# A nanobody interface with a DUF3791 domain-containing protein

The target is a DUF3791 domain-containing protein from Bacillota, and the sequence used may represent one domain of it. Its site is largely helical and mixes charged, aromatic and aliphatic side chains. The binder is a 121-residue nanobody (VHH). Every structure, and every gain, loss or lack of change described here, is computed rather than measured.

Target sequence: MSEKEEILFMQTRLIRLAAEEWKLSMDKVLSLFKQAKVLDYIEKAYGIFHCEGDEAVLQDVEEYIDSKGLKIHA

Starting nanobody: QVQLVETGGGLVQPGGSLRLSCAASGFTFSKFLMGWARQVPGKGLEWVSYISSGGRRRYQDSVKGRFTISRDNAKSTVYLQMNSLKPEDTAVYYCATPTYDEYDGDPSISWGQGTQVTVSS

Computed backbone of the complex, before any changes:
């Protein structure tokens, strides 16, 4: 599997996991990820995260979103 | 602008210890993940360790139990304590952080200049 495909599968899994863990609709998760540029963050940081489980990566994404001053729960 | 400056490298005997420091400026240090990577001679760049803004620590398998990453948010500094050093640890060690551009919010990876660690008898 190519690195691009691995990143895409990770991005897709994180969207689903975020909706489940944060109890948000898929539309709200996609809006938040777009606003914070989460998918681009994952792609650029793949070398750092590539051996982690999805829940650990989601925690790092949460911290990243918080660093931008965005709130996951209004 | 983001600046990362590594110090603490040097020549050490196998089994010895070194502590690397990375002084950071140009961003709100406490909000961002900080990491270490190394360039081994004749090989590619490989990650070593990172510490999240919340303090979660991760290590490459080859350094687990020997290396400890830590951060001091008051000093805007990340550390790598390297114990039980082996010749295989010889590399240029780089500090890195995934941050974002203040203007457009685009994520990027910022790197330091690197510090040489040489483990040789």

Numbering is sequential along each chain, not by an antibody scheme. Initially, CDR2 faces target Gln59, Asp60 and Glu63, CDR1 touches target Phe49 and Ser67, and CDR3 covers target Lys37, Asp40, Tyr41, Lys44, Ser67 and Lys68. Mutations are always in the binder. Each step is compared with the working design, the best one so far.

## CDR2 and the flank of CDR3

Step 1, Arg58→Ser/Asp104→Thr, is expected to enhance affinity and becomes the working design. Arg58 only grazes target Glu52 and Ala56, and serine stays loosely near Glu52. Thr104 keeps the backbone hydrogen bond to target Lys37. Elsewhere, binder Arg56 gains a salt bridge to target Glu52 and framework Trp47 settles against target Gly47, while binder Leu33 and Pro107 lose some packing. Neither mutation can be credited alone.

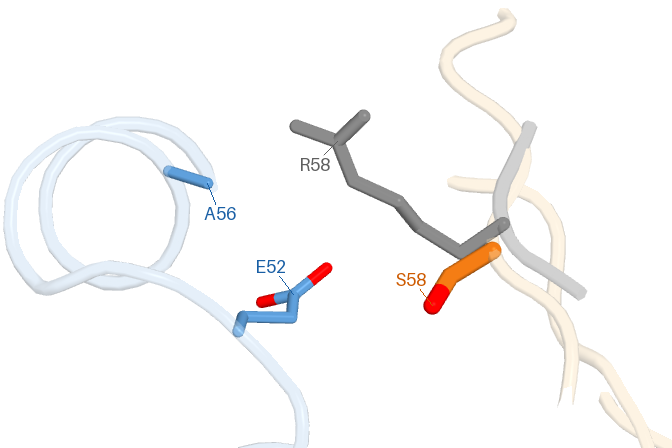
Arg58→Ser near target Glu52 and Ala56, with the old side chain gray, the new one orange and target residues blue. Only one of the repeated predictions is pictured each time, with dashes for its possible hydrogen bonds; the description keeps to bonds found in a majority of the models.

In step 2, Ser53→Asp is expected to reduce affinity sharply and is discarded. Ser53 hydrogen-bonds to target Glu63 through backbone and side chain, whereas the variant has no reliable binding mode. Repulsion between neighboring carboxylates is the likely cause.

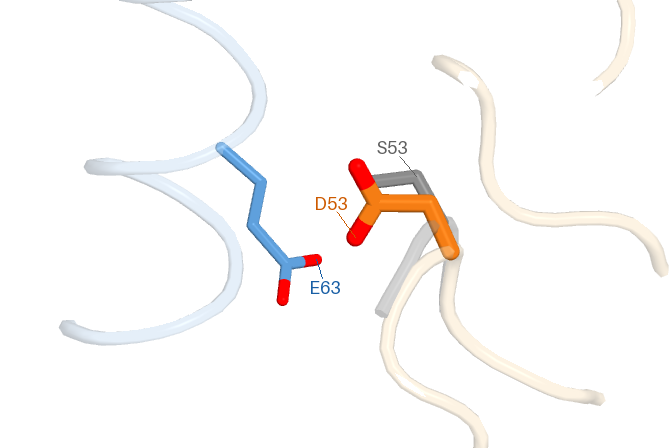
Ser53→Asp beside target Glu63.

Step 3, Arg56→Thr/Thr104→Asp, is also expected to reduce affinity greatly and is dropped. No convincing complex forms. Threonine lacks the reach and charge with which Arg56 bridges to target Glu52 and Asp60, although the restored Asp104 may contribute to the loss.

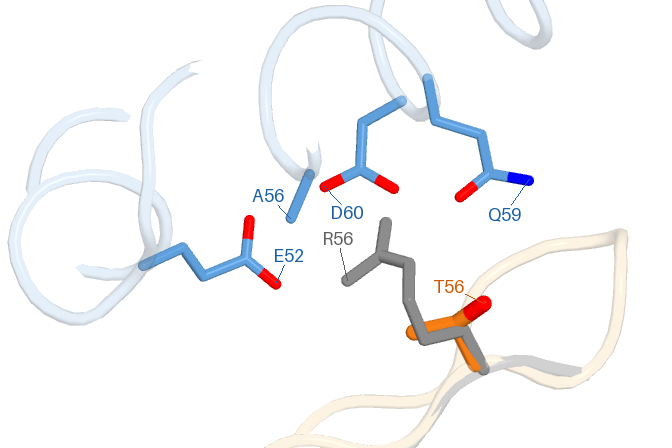
Arg56→Thr, laid onto the earlier design's pose, with target Glu52, Ala56, Gln59 and Asp60.

## The surface around target Tyr41 and its neighbors

Step 4 combines Lys31→Arg/Tyr100→Trp/Pro107→Phe, is expected to reduce affinity severely, and is rejected. In the working design, Lys31 touches target Ser67, Tyr100 lies against target Tyr64, Ser67 and Lys68, and Pro107 rests on target Asp40, Tyr41 and Lys44. The variant cannot be placed with confidence. Larger side chains may crowd these surfaces, but the culprit is not isolated.

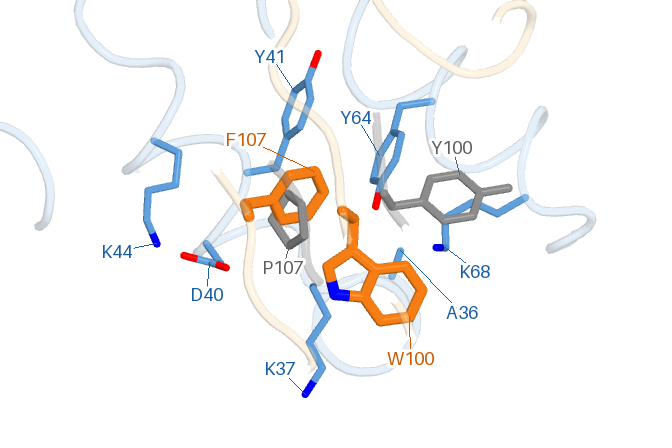
Pro107→Phe and Tyr100→Trp among target Lys37, Asp40, Tyr41, Lys44, Tyr64 and Lys68.

With Ser53→Ala/Pro98→Leu, step 5 is expected to enhance affinity and is carried forward. Ala53 retains the backbone bond to target Glu63 and packs against it, so the serine hydroxyl appears dispensable. Leu98 extends proline's contact with target Tyr41 to Lys44 and Ala45. Added nonpolar contact plausibly outweighs the packing lost between binder Tyr100 and target Ser67.

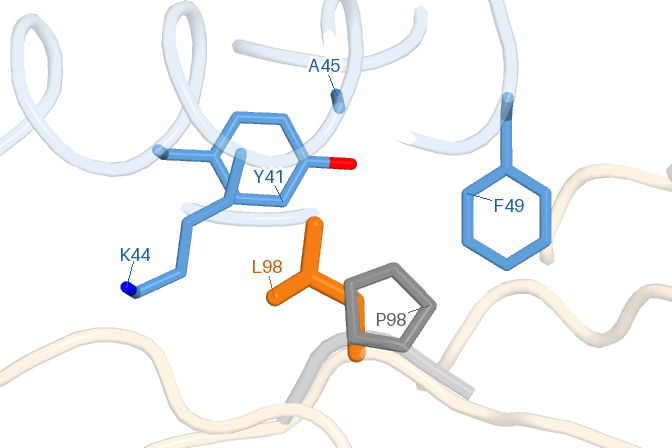
Pro98→Leu with target Tyr41, Lys44, Ala45 and Phe49.

Step 6, Ser108→Ile/Ile109→Leu, is expected to leave affinity about the same and is not adopted. Both positions merely brush target Lys44 before and after, so the added hydrophobic surface apparently finds little to cover.

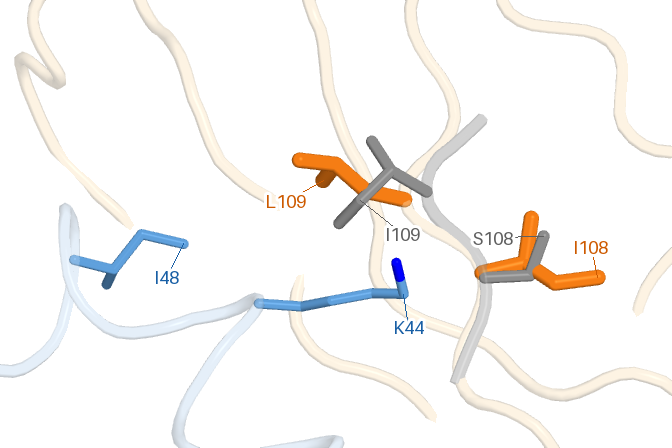
Ile109→Leu and Ser108→Ile near target Lys44 and Ile48.

For step 7, Ser52→Tyr/Gly54→Lys/Thr104→Ser, a large reduction in affinity is expected, and the working design stands. Tyr52 packs on target Asp60, which serine scarcely touches. Lys54 leans on target Glu63 but lacks glycine's backbone bond to it, while Ser104 keeps the bond to target Lys37. Binder Tyr50 loses its hydrogen bond to target Asp60, and binder Ala53 and Leu98 lose packing. The bulk may displace CDR2 from its polar partners.

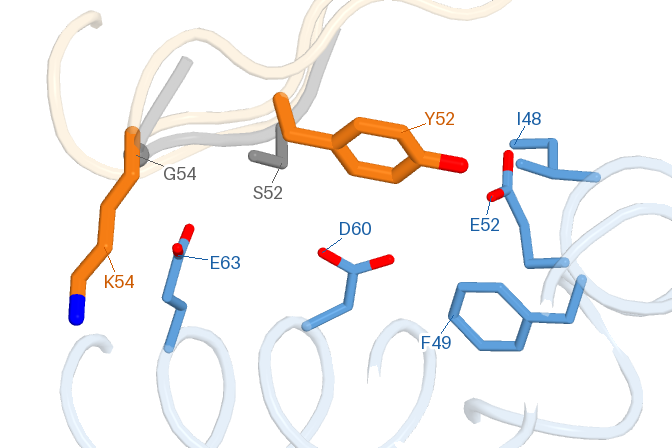
Ser52→Tyr and Gly54→Lys with target Ile48, Phe49, Glu52, Asp60 and Glu63.

Step 8, Arg57→Thr/Leu98→Val/Ile109→Leu, is expected to enhance affinity and supplies the next working design. Position 57 has no lasting target contact in either form, and position 109 remains peripheral. Val98 keeps target Tyr41 and Ala45 but releases Lys44. Binder Phe32 now packs on target Tyr64, and binder Tyr100 regains target Ser67. The shorter valine may let the loops seat better, though it is not tested alone.

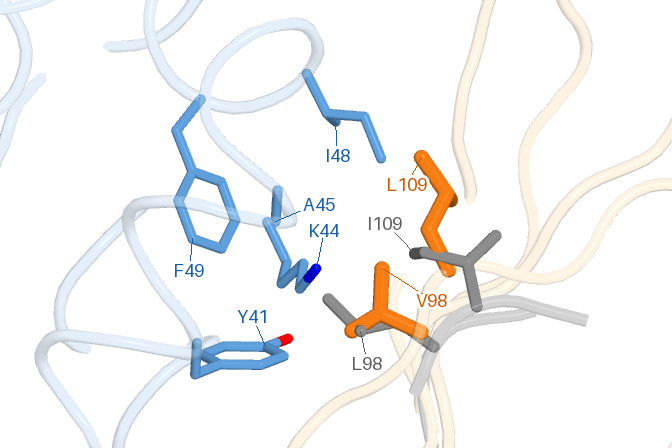
Leu98→Val and Ile109→Leu with target Tyr41, Lys44, Ala45, Ile48 and Phe49.

## Along the helix from target Gln59 to Lys68

Tyr100→Leu, in step 9, is expected to reduce affinity substantially and is not kept. Leucine still touches target Tyr64 and Lys68, but loses both the packing and the hydrogen bond that tyrosine makes with target Ser67. Binder Phe32 also leaves target Tyr64, and new contacts at binder Asp106 and Pro107 do not compensate. The site seems to favor a ring tipped with a hydroxyl.

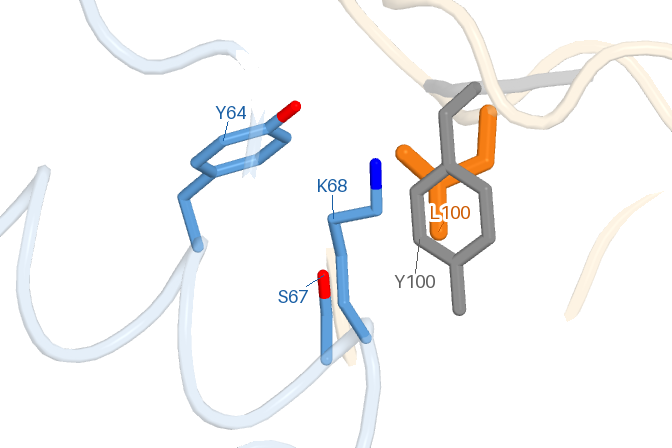
Tyr100→Leu with target Tyr64, Ser67 and Lys68.

In step 10, Arg56→Asn is expected to reduce affinity, so arginine stays. Asparagine preserves the hydrogen bond to target Gln59 but gives up packing there and the salt bridges, which now involve target Asp60 and Glu63. Binder Ala53 also loses packing on Glu63. A neutral amide appears to be an incomplete substitute for a long cation.

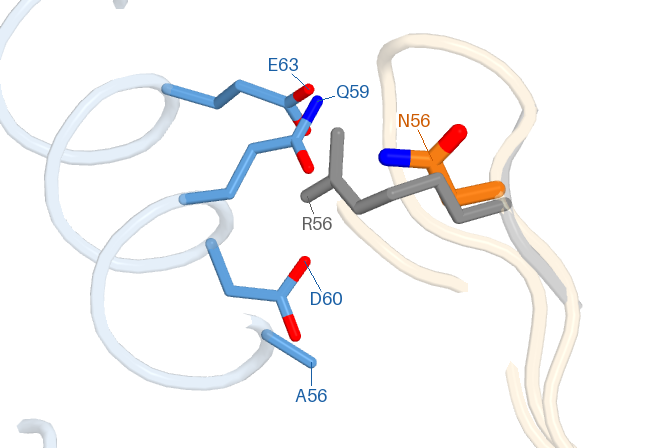
Arg56→Asn with target Ala56, Gln59, Asp60 and Glu63.

Step 11, Phe32→His/Arg56→Thr, is expected to reduce affinity markedly and is set aside. Neither new residue holds a stable contact, so Phe32's packing on target Tyr64 and Ser67 disappears along with Arg56's network. The nanobody shifts, bringing framework Leu45 and Trp47 against target Ile48, Phe49 and His50. Losing both footholds on this helix probably permits the slide.

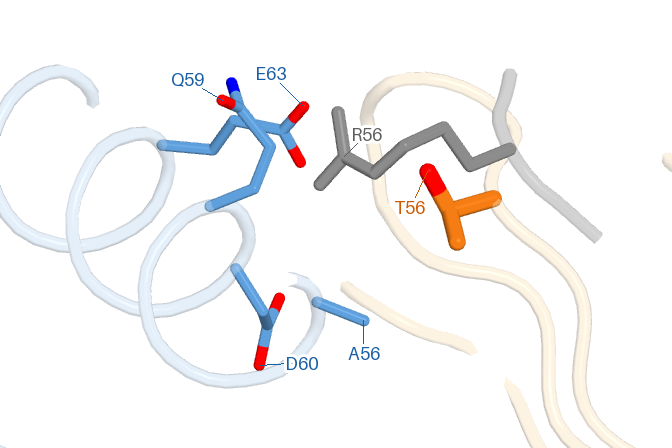
Arg56→Thr with target Ala56, Gln59, Asp60 and Glu63.

## CDR3 near target Lys37 and Asp40, with CDR1 and CDR2

A steep reduction in affinity is expected from step 12, Ala53→Arg/Pro107→Arg, which is discarded. No dependable pose emerges. Although arginine could in principle pair with target Glu63 or Asp40, it replaces compact residues that pack directly against them. Crowding, or repulsion from target Lys37 and Lys44, may dominate.

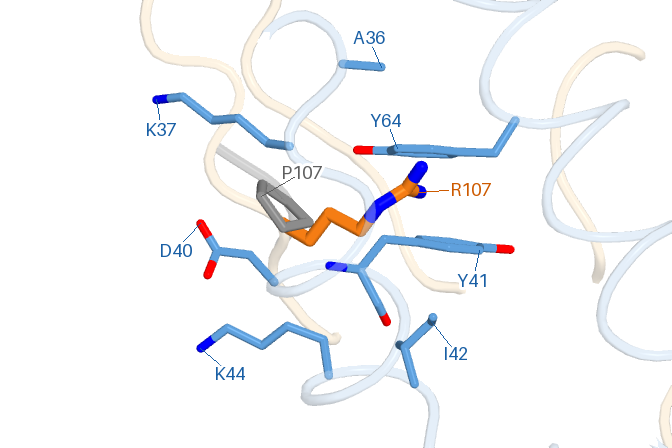
Pro107→Arg, laid onto the earlier design's pose, with target Lys37, Asp40, Tyr41, Lys44 and Tyr64.

Step 13, Phe32→His/Pro107→Arg, is expected to reduce affinity drastically and is likewise dropped. The mutations replace nonpolar residues that pack near target Tyr64 and Tyr41, and the binding mode again becomes uncertain. Each appears only in combinations, so their separate costs are unknown.

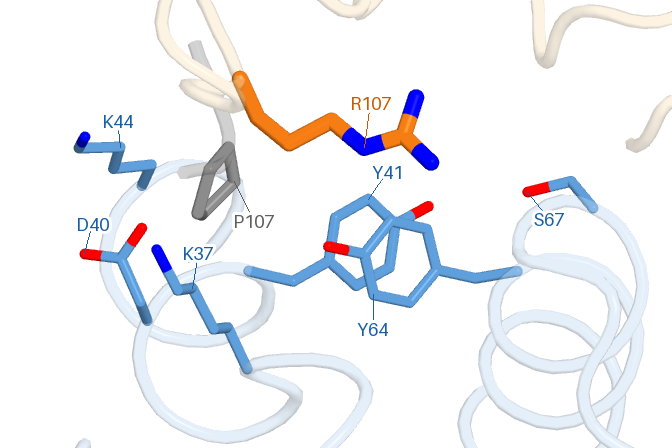
Pro107→Arg with target Lys37, Asp40, Tyr41, Lys44, Tyr64 and Ser67.

Leu33→Gln, in step 14, is expected to have little effect on affinity, and leucine is retained. Packing on target Phe49 gives way to glancing contact with target Tyr41, Ala45 and Ile48, while binder Val98 reaches target Lys44. The leucine contact seems minor or readily offset.

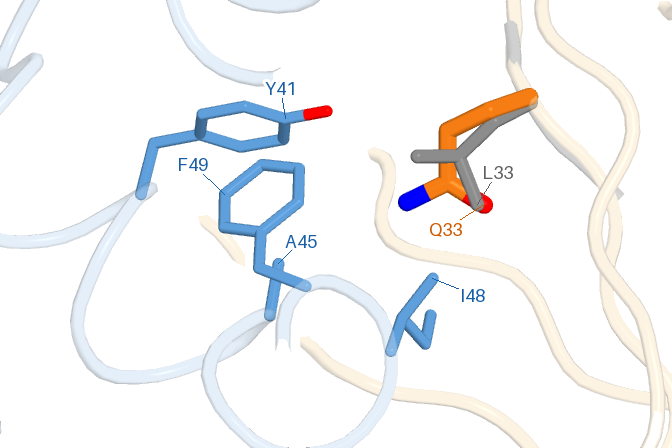
Leu33→Gln with target Tyr41, Ala45, Ile48 and Phe49.

Step 15, Tyr50→Lys/Pro107→Leu, is expected to reduce affinity strongly and is rejected. Tyr50 packs on target Ile48 and Glu52 and hydrogen-bonds to Asp60. Lysine keeps Ile48 and forms salt bridges to these acids. Leu107 trades target Lys44 for Tyr64, while binder Phe32 loses target Tyr64 and Ser67 and binder Tyr100 loses packing on Ser67. Despite new hydrogen bonds elsewhere, disruption of this aromatic cluster may decide the result.

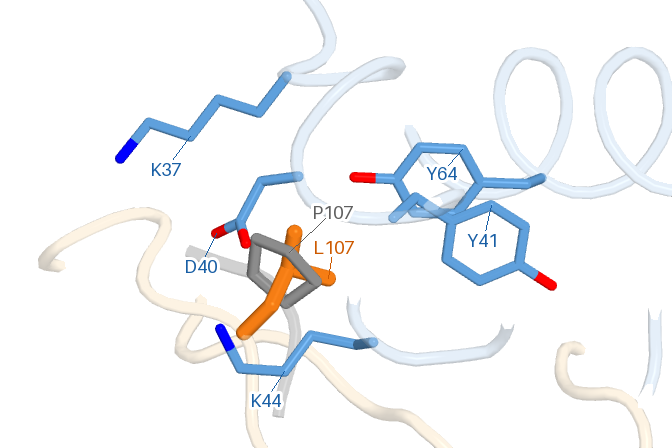
Pro107→Leu with target Lys37, Asp40, Tyr41, Lys44 and Tyr64.

In step 16, Thr104→Glu is expected to reduce affinity considerably, so threonine remains. The backbone bond to target Lys37 survives, and binder Pro107 even gains packing there. The contacts do not explain the loss, although an unfavorable negative charge would also fit steps 1 and 3.

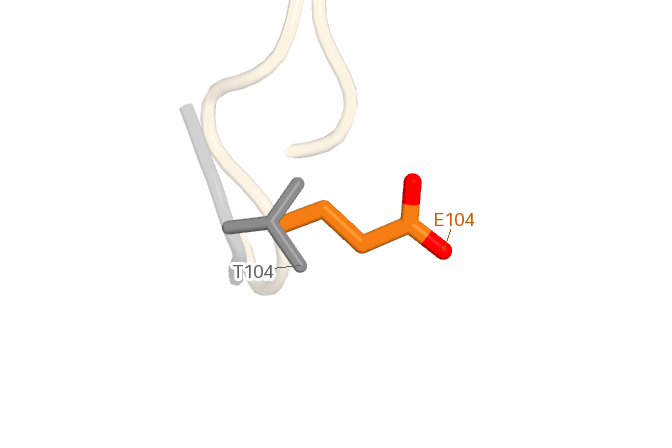
Thr104→Glu, with no target residue close enough to be drawn.

Step 17, Tyr50→Lys alone, is expected to enhance affinity and becomes the working design. Lysine packs on target Ile48 and Asp60 and replaces tyrosine's hydrogen bond with salt bridges to target Glu52 and Asp60. Its hydrocarbon stem and charged tip appear well matched to this mixed patch. The result points to Pro107→Leu as the liability in step 15.

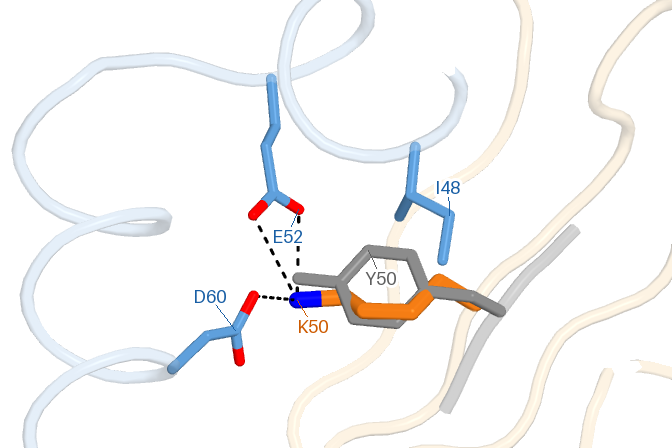
Tyr50→Lys with target Ile48, Glu52 and Asp60.

Pro107→Val, in step 18, is expected to reduce affinity and is not adopted. Valine touches the same target residues, Asp40, Tyr41 and Lys44. However, binder Gly105 loses its backbone bond to target Lys68, binder Asp106 its salt bridge to target Lys37, and binder Phe32 its packing on target Ser67. Proline's ring probably holds CDR3 in a shape that supports these contacts.

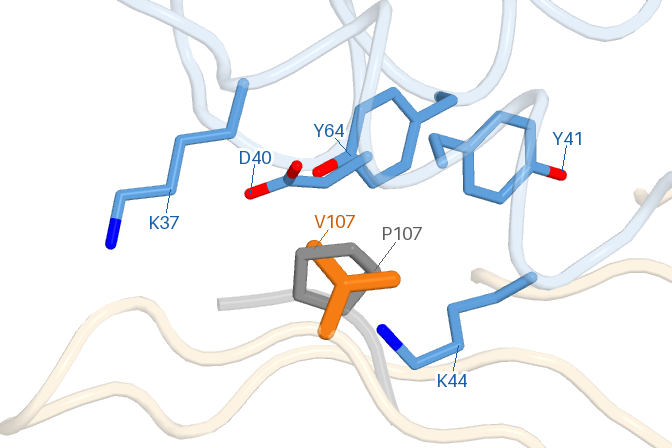
Pro107→Val with target Lys37, Asp40, Tyr41, Lys44 and Tyr64.

## The assembled interface

The best design overall comes from step 17 and carries Tyr50→Lys/Ser53→Ala/Arg57→Thr/Arg58→Ser/Pro98→Val/Asp104→Thr/Ile109→Leu. Its interface is confidently modelled, and its predicted affinity is much higher than that of the starting nanobody.

Final nanobody: QVQLVETGGGLVQPGGSLRLSCAASGFTFSKFLMGWARQVPGKGLEWVSKISAGGRTSYQDSVKGRFTISRDNAKSTVYLQMNSLKPEDTAVYYCATVTYDEYTGDPSLSWGQGTQVTVSS

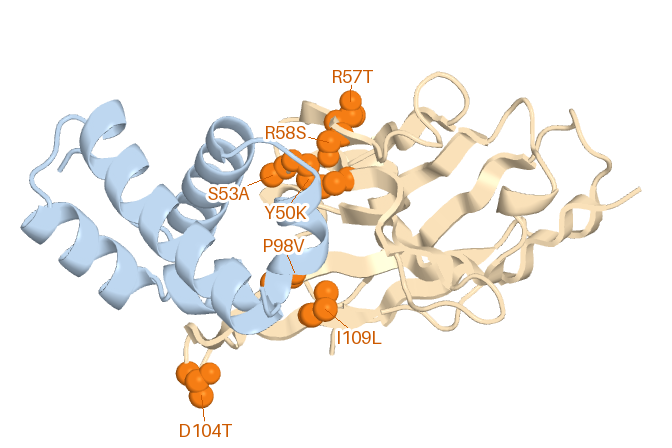
The whole final complex, with the target pale blue, the binder pale orange and side chains that differ from the start as orange spheres.

## What the target favors

The predictions favor long cations at binder positions 50 and 56, facing the acidic patch of target Glu52, Asp60 and Glu63. Small residues at binder positions 52 to 54 appear to let the backbone reach target Glu63. Binder Tyr100, probably aided by Phe32, supplies aromatic packing at target Tyr64 and Ser67. Around target Tyr41, the predictions favor a modest aliphatic residue at binder position 98 and proline at 107, with neutral threonine nearby at 104.

They disfavor acids at binder positions 53 and 104, a short neutral residue at 56, leucine at 100, and every tested replacement of Pro107. Added bulk in the CDR2 turn also looks unfavorable, though it is tested only in combination. Binder positions 33, 108 and 109 appear more tolerant of the changes tried.